# Editing a nanobody against DNA-3-methyladenine glycosylase II

The target is DNA-3-methyladenine glycosylase II from Coriobacteriia.

Target sequence: MKYIGDLEYSRPESAFHSLAHSIIEQMLSMKAGRAIESRLRELCDGDYTPECIAGIPAENIKSCGMSFRKVQSLKTLAEYALANDLESLAELPDEDVYKTLVQLPGIGKWTCDMFLLFYLGRPDILPVEDGALRQAFEWLYGAPIVSKEVQAVVCSLWRPYSSTAVRYLYRALNTGLVKEFAQPEMLWS

Starting nanobody, numbered sequentially like the target: DVQLQESGGGSVQAGGSLTLSCTASGLTGPPAGMGWYRQAPGKERELIATIIEFIMKIYKDSVQGRFIITRDNTGDNTKSTVTLQMNRLKPEDTAVYYCNTASLKELKETWGQGTRVTVSS

Backbone model:
């Protein structure tokens, strides 16, 4: 059978790395984001930690290719991580994780969804504004996931385990299946 | 009009197996997904298993590894059949099981009438 295999994903090194990664990649291609992140790791001797991000002058971080707004978001996140145990967010329900994180500048719903989905492994995350999800969903169903009527039907199919379906769709994109096939039925021929 | 015909319910002892079947007919194209839900007395209806486009299977955690959902891929877009193989049944699996199908093209769900499963200790 030539279907998408077992769900696997690379879990970030820590809660801080997960959130920082998402901040860096906001509004960028994956390639551009990876290049910036690589330069930031080099600036921090191989690993950007809260201590490094908080301690390095903002201009040095900006030189990695980030907007000043992103640099300020990273520094605020780093200061928060030095004063609070980010790993303790795992003990909160999803709503309280959202409430806590959206207080930080530069962290919105998308960043929280990525954190809940990929780092905390929550079972029912549906990031409807994410471009990758929208592309894969339209490939699968031929319908826009941002439509409220479409979302209502999706709830009956996926909830309370939406994250499983979302991860499958991301896998289809990452393996190139969406790009190579116009529709999923073509996987059978 | 889409119609769902469910079958396979009944009574078994704990540890036994049952297979539920659901045939959707009157479809105007392939359904976006088909699945099984259950409702125990005094509880809300809950998703047990769903299959999406022959590719993705989603299971409730407590049935993962015990229940297997499959879908017939005969290519007839006016009918679709899904089965739920239920193994190592437990008394807490006792419920009315409902088949569901959904179409995003028509923005519509259809529900079966339900089939009762009783698991004795």
């Amino acid at each position: 059978m030539k279907y998408i295999g077992d769900l696997e994903y690379s879990r970030p090194e820590s809660a801080f790395h997960s959130l920082a990664h998402s901040i860096i990649e906001q509004m960028l291609s994956m390639k551009a984001g990876r290049a910036i992140e690589s330069r930031l790791r080099e600036l921090c001797d191989g690993d950007y930690t809260p201590e490094c991000i908080a301690g390095i002058p903002a201009e040095n971080i900006k030189s990695c290719g980030m907007s000043f707004r992103k640099v300020q978001s990273l520094k605020t996140l780093a200061e928060y991580a030095l004063a609070n145990d980010l790993e303790s967010l795992a003990e909160l329900p999803d709503e309280d994780v959202y409430k806590t994180l959206v207080q930080l500048p530069g962290i919105g719903k998308w960043t929280c969804d990525m954190f809940l989905l990929f780092y905390l492994g929550r079972p029912d995350i549906l990031p409807v504004e994410d471009g990758a999800l929208r592309q894969a969903f339209e490939w699968l169903y031929g319908a826009p996931i941002v439509s409220k009527e479409v979302q209502a039907v999706v709830c009956s199919l996926w909830r309370p385990y939406s994250s499983t379906a979302v991860r499958y769709l991301y896998r289809a994109l990452n393996t190139g299946l969406v790009k190579e096939f116009a529709q999923p039925e073509m996987l059978w021929s | 009009d889409v119609q769902l015909q469910e079958s396979g319910g009944g009574s078994v002892q704990a540890g036994g197996s049952l297979t539920l079947s659901c045939t959707a007919s009157g479809l105007t194209g392939p359904p976006a997904g088909m699945g099984w839900y259950r409702q125990a007395p005094g509880k809300e209806r809950e998703l047990i298993a769903t299959i999406i486009e022959f590719i993705m299977k989603i299971y409730k955690d407590s049935v993962q590894g015990r229940f297997i959902i499959t879908r017939d891929n005969t290519g007839d877009n006016t009918k679709s059949t899904v089965t739920l193989q239920m193994n190592r049944l437990k008394p807490e699996d006792t419920a009315v099981y409902y088949c569901n199908t959904a179409s995003l093209k028509e923005l519509k769900e259809t529900w079966g009438q339900g089939t009762r499963v009783t698991v004795s200790s």

All structures and effects on binding described here are computed by a model, and none is measured in the lab.

Step 1. The nanobody receives phenylalanine in place of Ala32, tyrosine in place of both Ile52 and Phe54, and proline in place of Ile58. The variant underperforms in silico, and the model cannot place it reliably. The original residues lie against an aromatic stretch of the target: Tyr141, Trp158, Tyr161 and Trp188. Larger rings may crowd it, or proline may distort CDR2, but the four edits cannot be judged separately.

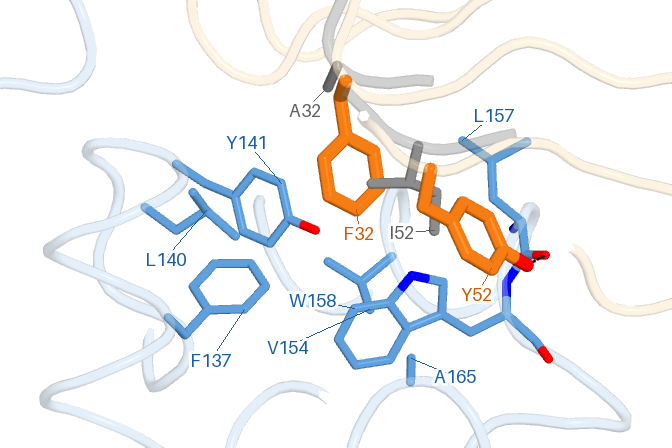
Phenylalanine at 32 and tyrosine at 52 near target Leu140, Tyr141 and Trp158, with old side chains gray, new ones orange and target residues blue. Each close-up shows one of several predicted models, with close polar atoms joined by dashes; the text counts only contacts that most of the models share.

Step 2. Isoleucine in place of Tyr59, with arginine in place of Leu107, is expected to reduce affinity. Tyr59 only grazes target Tyr161, while Leu107 in CDR3 rests on target Glu149 and Val150. Arginine might seem a natural partner for that glutamate, but no dependable complex emerges to show such a pairing.

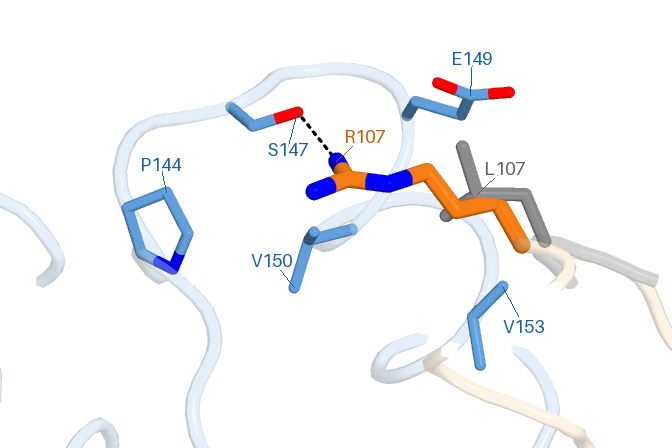
Arginine in place of Leu107, beside target Glu149, Val150 and Val153.

Step 3. With threonine in place of Ile58 and aspartate in place of Leu104, the design underperforms in silico and its position becomes uncertain. Ile58 normally meets target Trp158 and Tyr161, and Leu104 sits among target Phe137, Tyr141, Val150 and Val153. Both edits bring shorter, polar side chains to greasy surfaces, so either could be responsible.

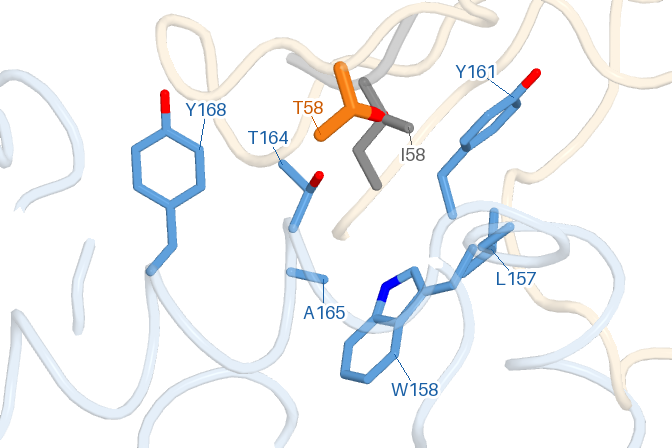
Threonine in place of Ile58, overlaid on the parent pose near target Trp158 and Tyr161.

Step 4. Arginine in place of Leu104, alone, is expected to reduce affinity. The leucine's hydrophobic contacts give way to no reliable binding arrangement. A plausible reading is that, as this parent sequence sits, the charge has no good partner around target Phe137 and Val150.

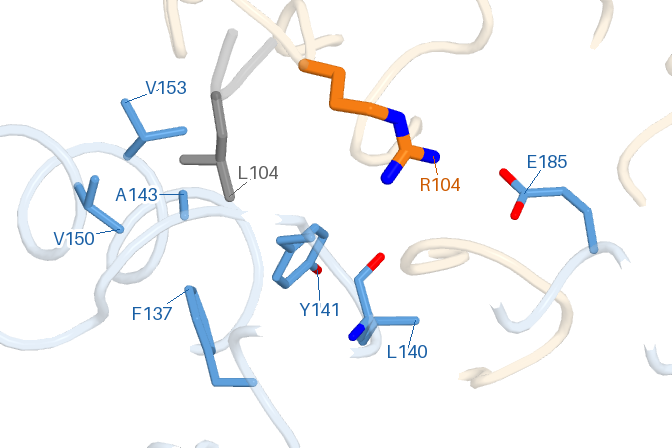
Arginine in place of Leu104, overlaid on the parent pose among target Phe137, Tyr141, Val150 and Val153.

Step 5. Leucine in place of Glu109 outperforms the parent sequence in silico and is carried forward. The glutamate's hydrogen bond to target Ser156 goes, but leucine still touches that serine and also reaches target Val153. Nanobody Thr50 settles against target Leu157 as well. Nonpolar contact with this helix appears to be worth more than the hydrogen bond.

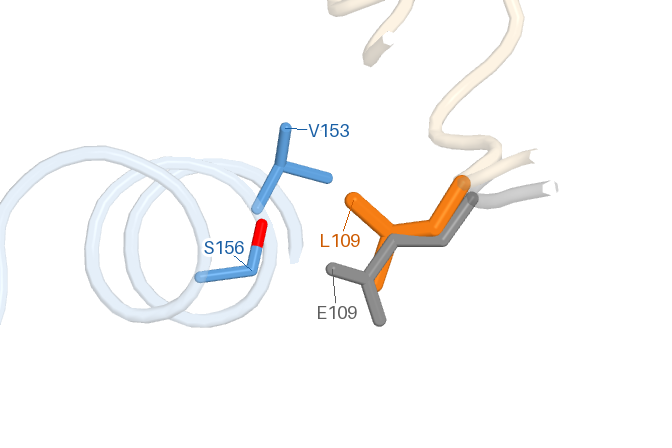
Leucine in place of Glu109, next to target Val153 and Ser156.

Step 6. This step puts arginine in place of Gly33, isoleucine in place of both Met56 and Leu107, and threonine in place of Ser103. Affinity is expected to fall sharply, and the model finds no convincing placement. Met56 had lain against target Ala165, Tyr168 and Leu169, and Leu107 against target Glu149 and Val150. Gly33 and Ser103 had only skimmed the target. Arginine adds much bulk and the other edits add branching near the backbone, but the cause is unresolved.

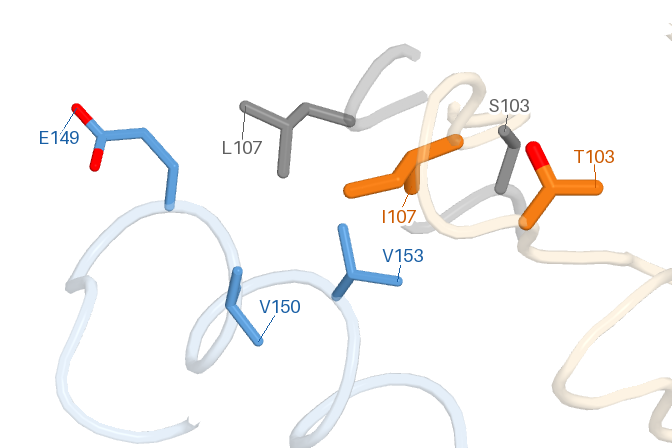
Isoleucine at 107 and threonine at 103, overlaid on the parent pose near target Glu149, Val150 and Val153.

Step 7. Threonine in place of Glu53 is expected to enhance affinity, and it joins the parent sequence. The glutamate in CDR2 hardly reaches target Trp188, whereas threonine rests against it. A compact, uncharged side chain probably suits that ring better, enough to offset nanobody Met56 losing touch with target Ala165.

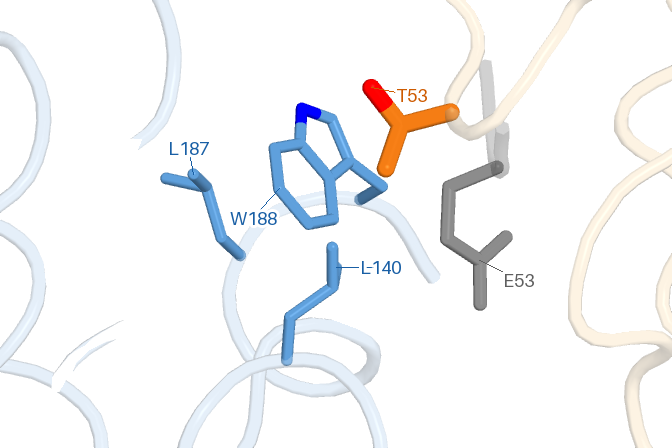
Threonine in place of Glu53, near target Leu140, Leu187 and Trp188.

Step 8. Proline in place of Phe54, together with arginine in place of Leu104, outperforms the parent sequence in silico, and both are kept. Pro54 holds the contact with target Trp188 and adds Leu187, to which nanobody Thr53 also shifts. Nanobody Ile51 now meets Trp188. Arg104 leaves the leucine's hydrophobic site, forming a salt bridge with target Glu185 and a hydrogen bond to the backbone of target Leu140. The same arginine underperformed in step 4, so its value seems to depend on context. Pro54 or the edits kept since then may let it reach polar partners.

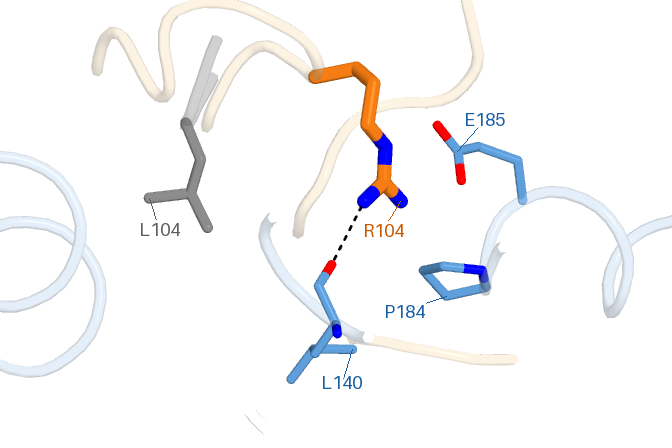
Arginine in place of Leu104 near target Leu140, Pro184 and Glu185, with the earlier nanobody overlaid on the variant's pose.

Step 9. Serine in place of Ala32 and isoleucine in place of Leu107 underperform by a wide margin in silico. Ser32 lies against target Tyr141, as alanine did. Ile107 keeps target Val150 and Val153 and gains Ala143, but gives up Tyr141 and Glu149. Moving the branch closer to the backbone may spoil the leucine's fit, though this pair alone cannot show that.

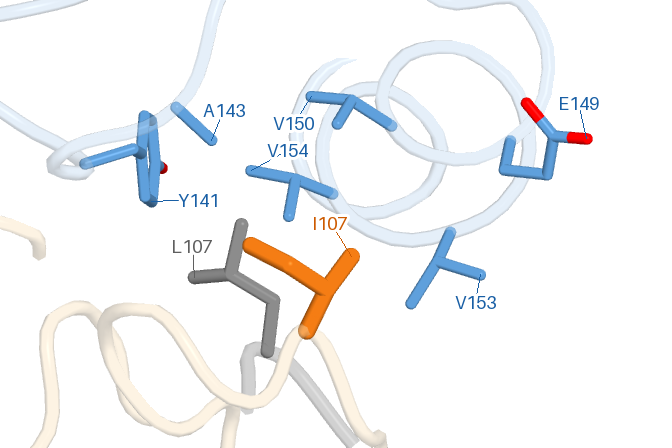
Isoleucine in place of Leu107, among target Tyr141, Ala143, Glu149, Val150 and Val153.

Step 10. On its own, serine in place of Ala32 is expected to reduce affinity, though less than the previous pair, which suggests Ile107 added to that loss. The serine still touches target Tyr141 but makes no hydrogen bond to the target. A hydroxyl tucked against a ring without a partner may be the cost.

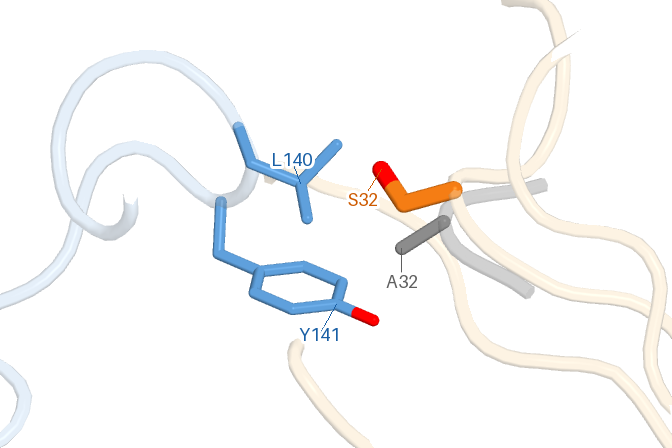
Serine in place of Ala32, beside target Leu140 and Tyr141.

Step 11. Aspartate in place of Ile58 is expected to reduce affinity greatly. The isoleucine nestles among target Trp158, Tyr161, Thr164 and Ala165, and with aspartate the model no longer settles on a complex. Burying a charge there is probably costly. Together with the proline and threonine variants, this points to a need for a sizeable hydrophobic side chain.

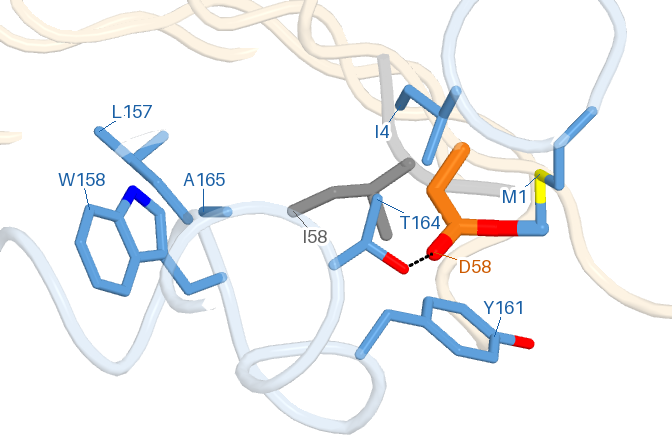
Aspartate in place of Ile58, near target Trp158, Tyr161, Thr164 and Ala165.

Step 12. Serine in place of Lys105 leaves predicted affinity essentially unchanged, and the lysine stays. Neither residue makes lasting contact with the target, so this CDR3 side chain appears to matter little.

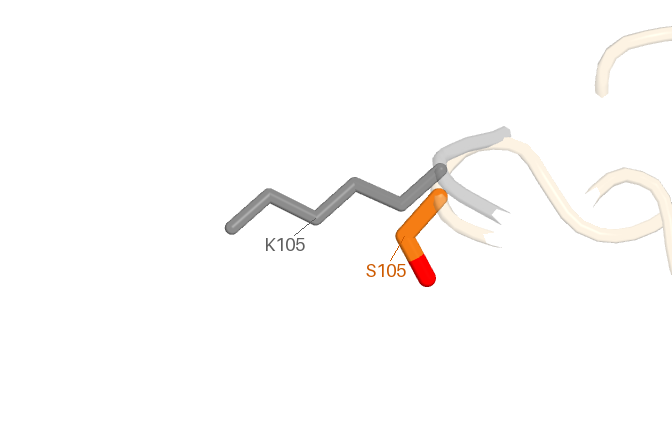
Serine in place of Lys105, with no target residue close enough to draw.

Step 13. The edits are arginine in place of both Met34 and Pro54, tryptophan in place of Tyr59, and methionine in place of Leu109. The variant draws level in silico and is not adopted. Arg54 trades contact with target Leu187 and Trp188 for a hydrogen bond to the backbone of target Ser189. Met109 moves from target Ala152, Val153 and Ser156 to Leu157, while positions 34 and 59 stay peripheral. Gains and losses may simply cancel.

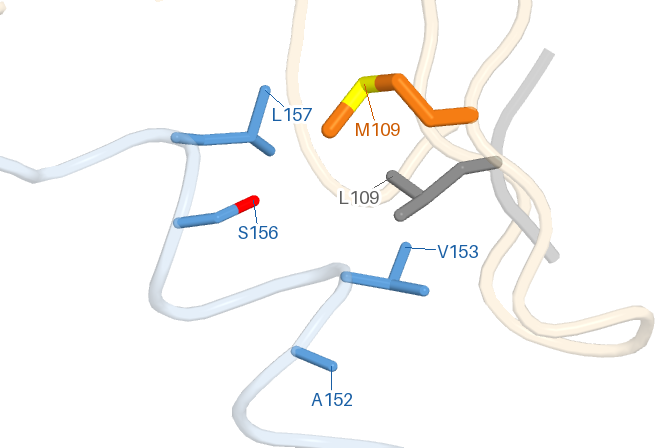
Methionine in place of Leu109, near target Ala152, Val153, Ser156 and Leu157.

Step 14. Asparagine in place of Pro30 makes no real difference to expected affinity, so proline remains. Pro30 in CDR1 leans on target Glu185, while asparagine only brushes Glu185 and Trp188. That contact seems to contribute little.

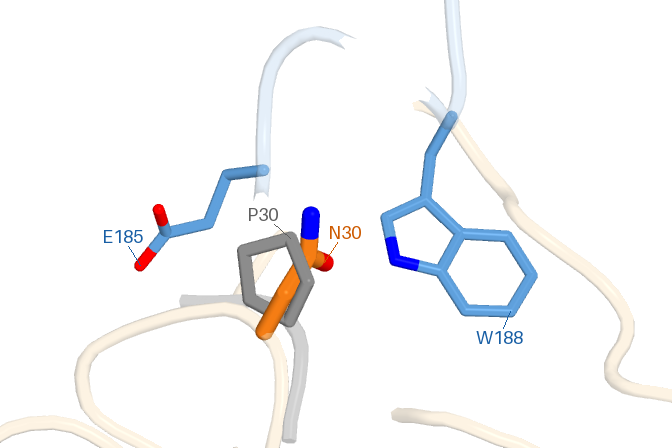
Asparagine in place of Pro30, near target Glu185 and Trp188.

Step 15. With asparagine in place of Gly33 and tyrosine in place of Leu109, the design underperforms in silico. Both residues gain hydrogen bonds, Asn33 to target Tyr141 and Tyr109 to target Ser156. However, nanobody Thr50 loses its hold on target Leu157, including a hydrogen bond to its backbone, and nanobody Ile58 parts from target Ala165. The added bulk may displace contacts that matter more.

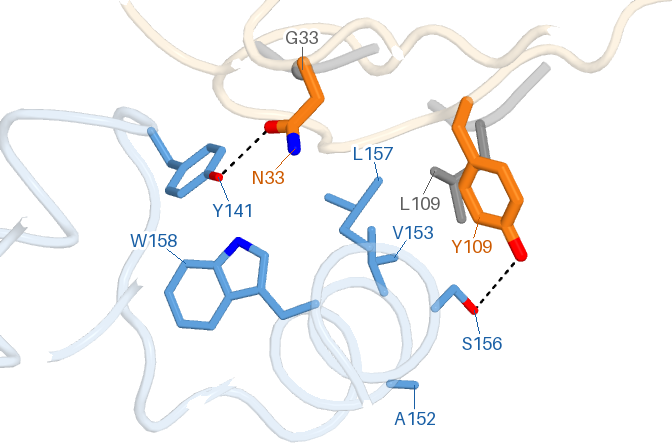
Tyrosine at 109 and asparagine at 33, near target Tyr141, Val153, Ser156 and Leu157.

Step 16. Serine in place of Ala32, leucine in place of both Ile52 and Ile55, and valine in place of Leu109 are together expected to enhance affinity. All four enter the parent sequence. Unlike in steps 9 and 10, Ser32 now donates a hydrogen bond to the backbone of target Leu140. Leu52 preserves contact with target Leu140 and Trp158, and Leu55 stays at the fringe. Val109 shifts onto target Leu157, where nanobody Tyr37 takes over from Thr50, and the backbone of nanobody Lys57 bonds to target Tyr168. The gain may come from this overall resettling, and no single edit can claim it.

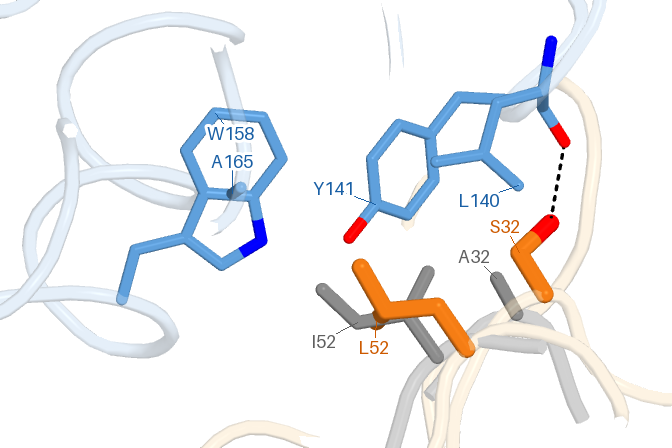
Leucine at 52 and serine at 32, near target Leu140, Tyr141 and Trp158.

Step 17. Isoleucine in place of Val109 performs about the same in silico, and valine is retained. The extra carbon reaches target Val153 while contact with Leu157 persists, but nanobody Ser32 loses its hydrogen bond. Either aliphatic residue seems acceptable here.

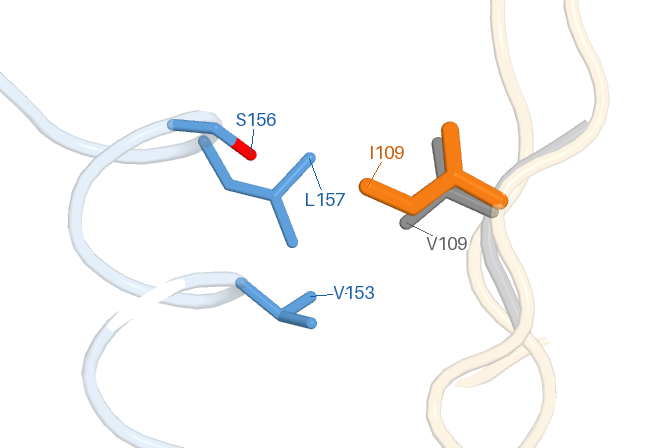
Isoleucine in place of Val109, beside target Val153, Ser156 and Leu157.

Step 18. Tyrosine in place of Thr53 underperforms heavily in silico. Threonine sits against target Leu187, whereas the ring reaches Pro184 and Trp188. Elsewhere, nanobody Leu52, Lys60 and Arg104 lose contact with target Leu140, Tyr161 and Gly142, respectively. The larger side chain probably pushes the nanobody out of position, consistent with threonine also outperforming the longer glutamate.

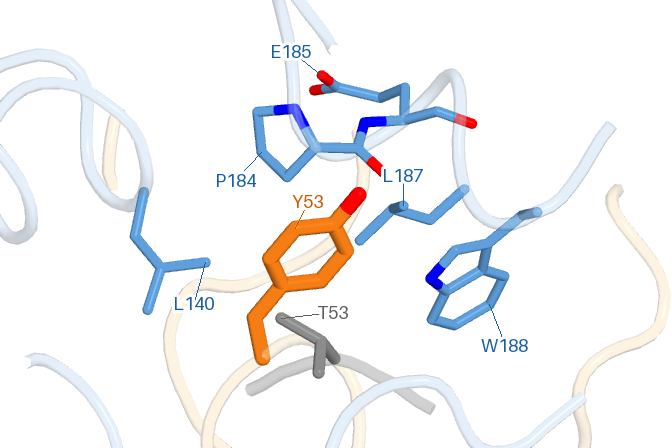
Tyrosine in place of Thr53, near target Pro184, Leu187 and Trp188.

The best design is the one from step 16, carrying Ser32, Leu52, Thr53, Pro54, Leu55, Arg104 and Val109. It far outperforms the starting nanobody in silico, and its interface is predicted with confidence.

Final sequence: DVQLQESGGGSVQAGGSLTLSCTASGLTGPPSGMGWYRQAPGKERELIATILTPLMKIYKDSVQGRFIITRDNTGDNTKSTVTLQMNRLKPEDTAVYYCNTASRKELKVTWGQGTRVTVSS

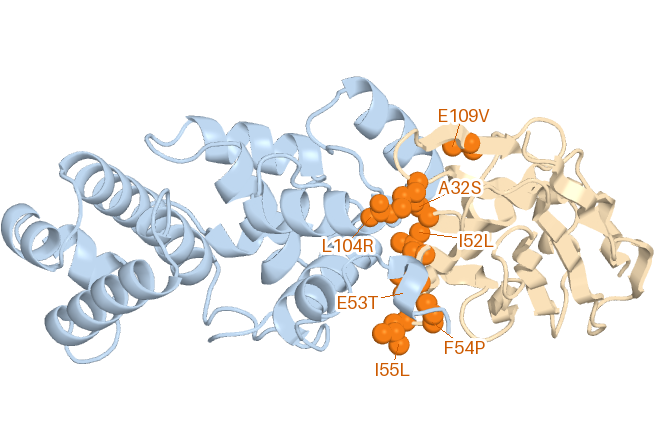
The final complex, with the target pale blue, the nanobody pale orange and side chains that differ from the start as orange spheres.

For this target, the predictions favor a largely hydrophobic CDR2. Nanobody Ile58 lies against target Tyr161, Thr164, Ala165 and Tyr168, Leu52 against Leu140 and Trp158, and Met56 against Trp139, Tyr168 and Leu169. A compact threonine at 53, followed by proline at 54, suits the target's Leu187 and Trp188. In CDR3, the model prefers leucine at 107, against target Tyr141, Ala143 and Val150, and a modest aliphatic residue at 109, near target Val153 and Leu157.

Polar edits are favored only where they find partners. In the final model, nanobody Ser32 bonds to the backbone of target Leu140, and Arg104 to that of target Trp139, its earlier salt bridge gone. Each underperformed when introduced alone into an earlier parent sequence. The side chains at nanobody positions 30 and 105 look tolerant of change. The predictions argue against a negative charge at 58, a bulky ring at 53 and, less directly, isoleucine at 107 or new hydrogen bonds that come at the expense of a close hydrophobic fit.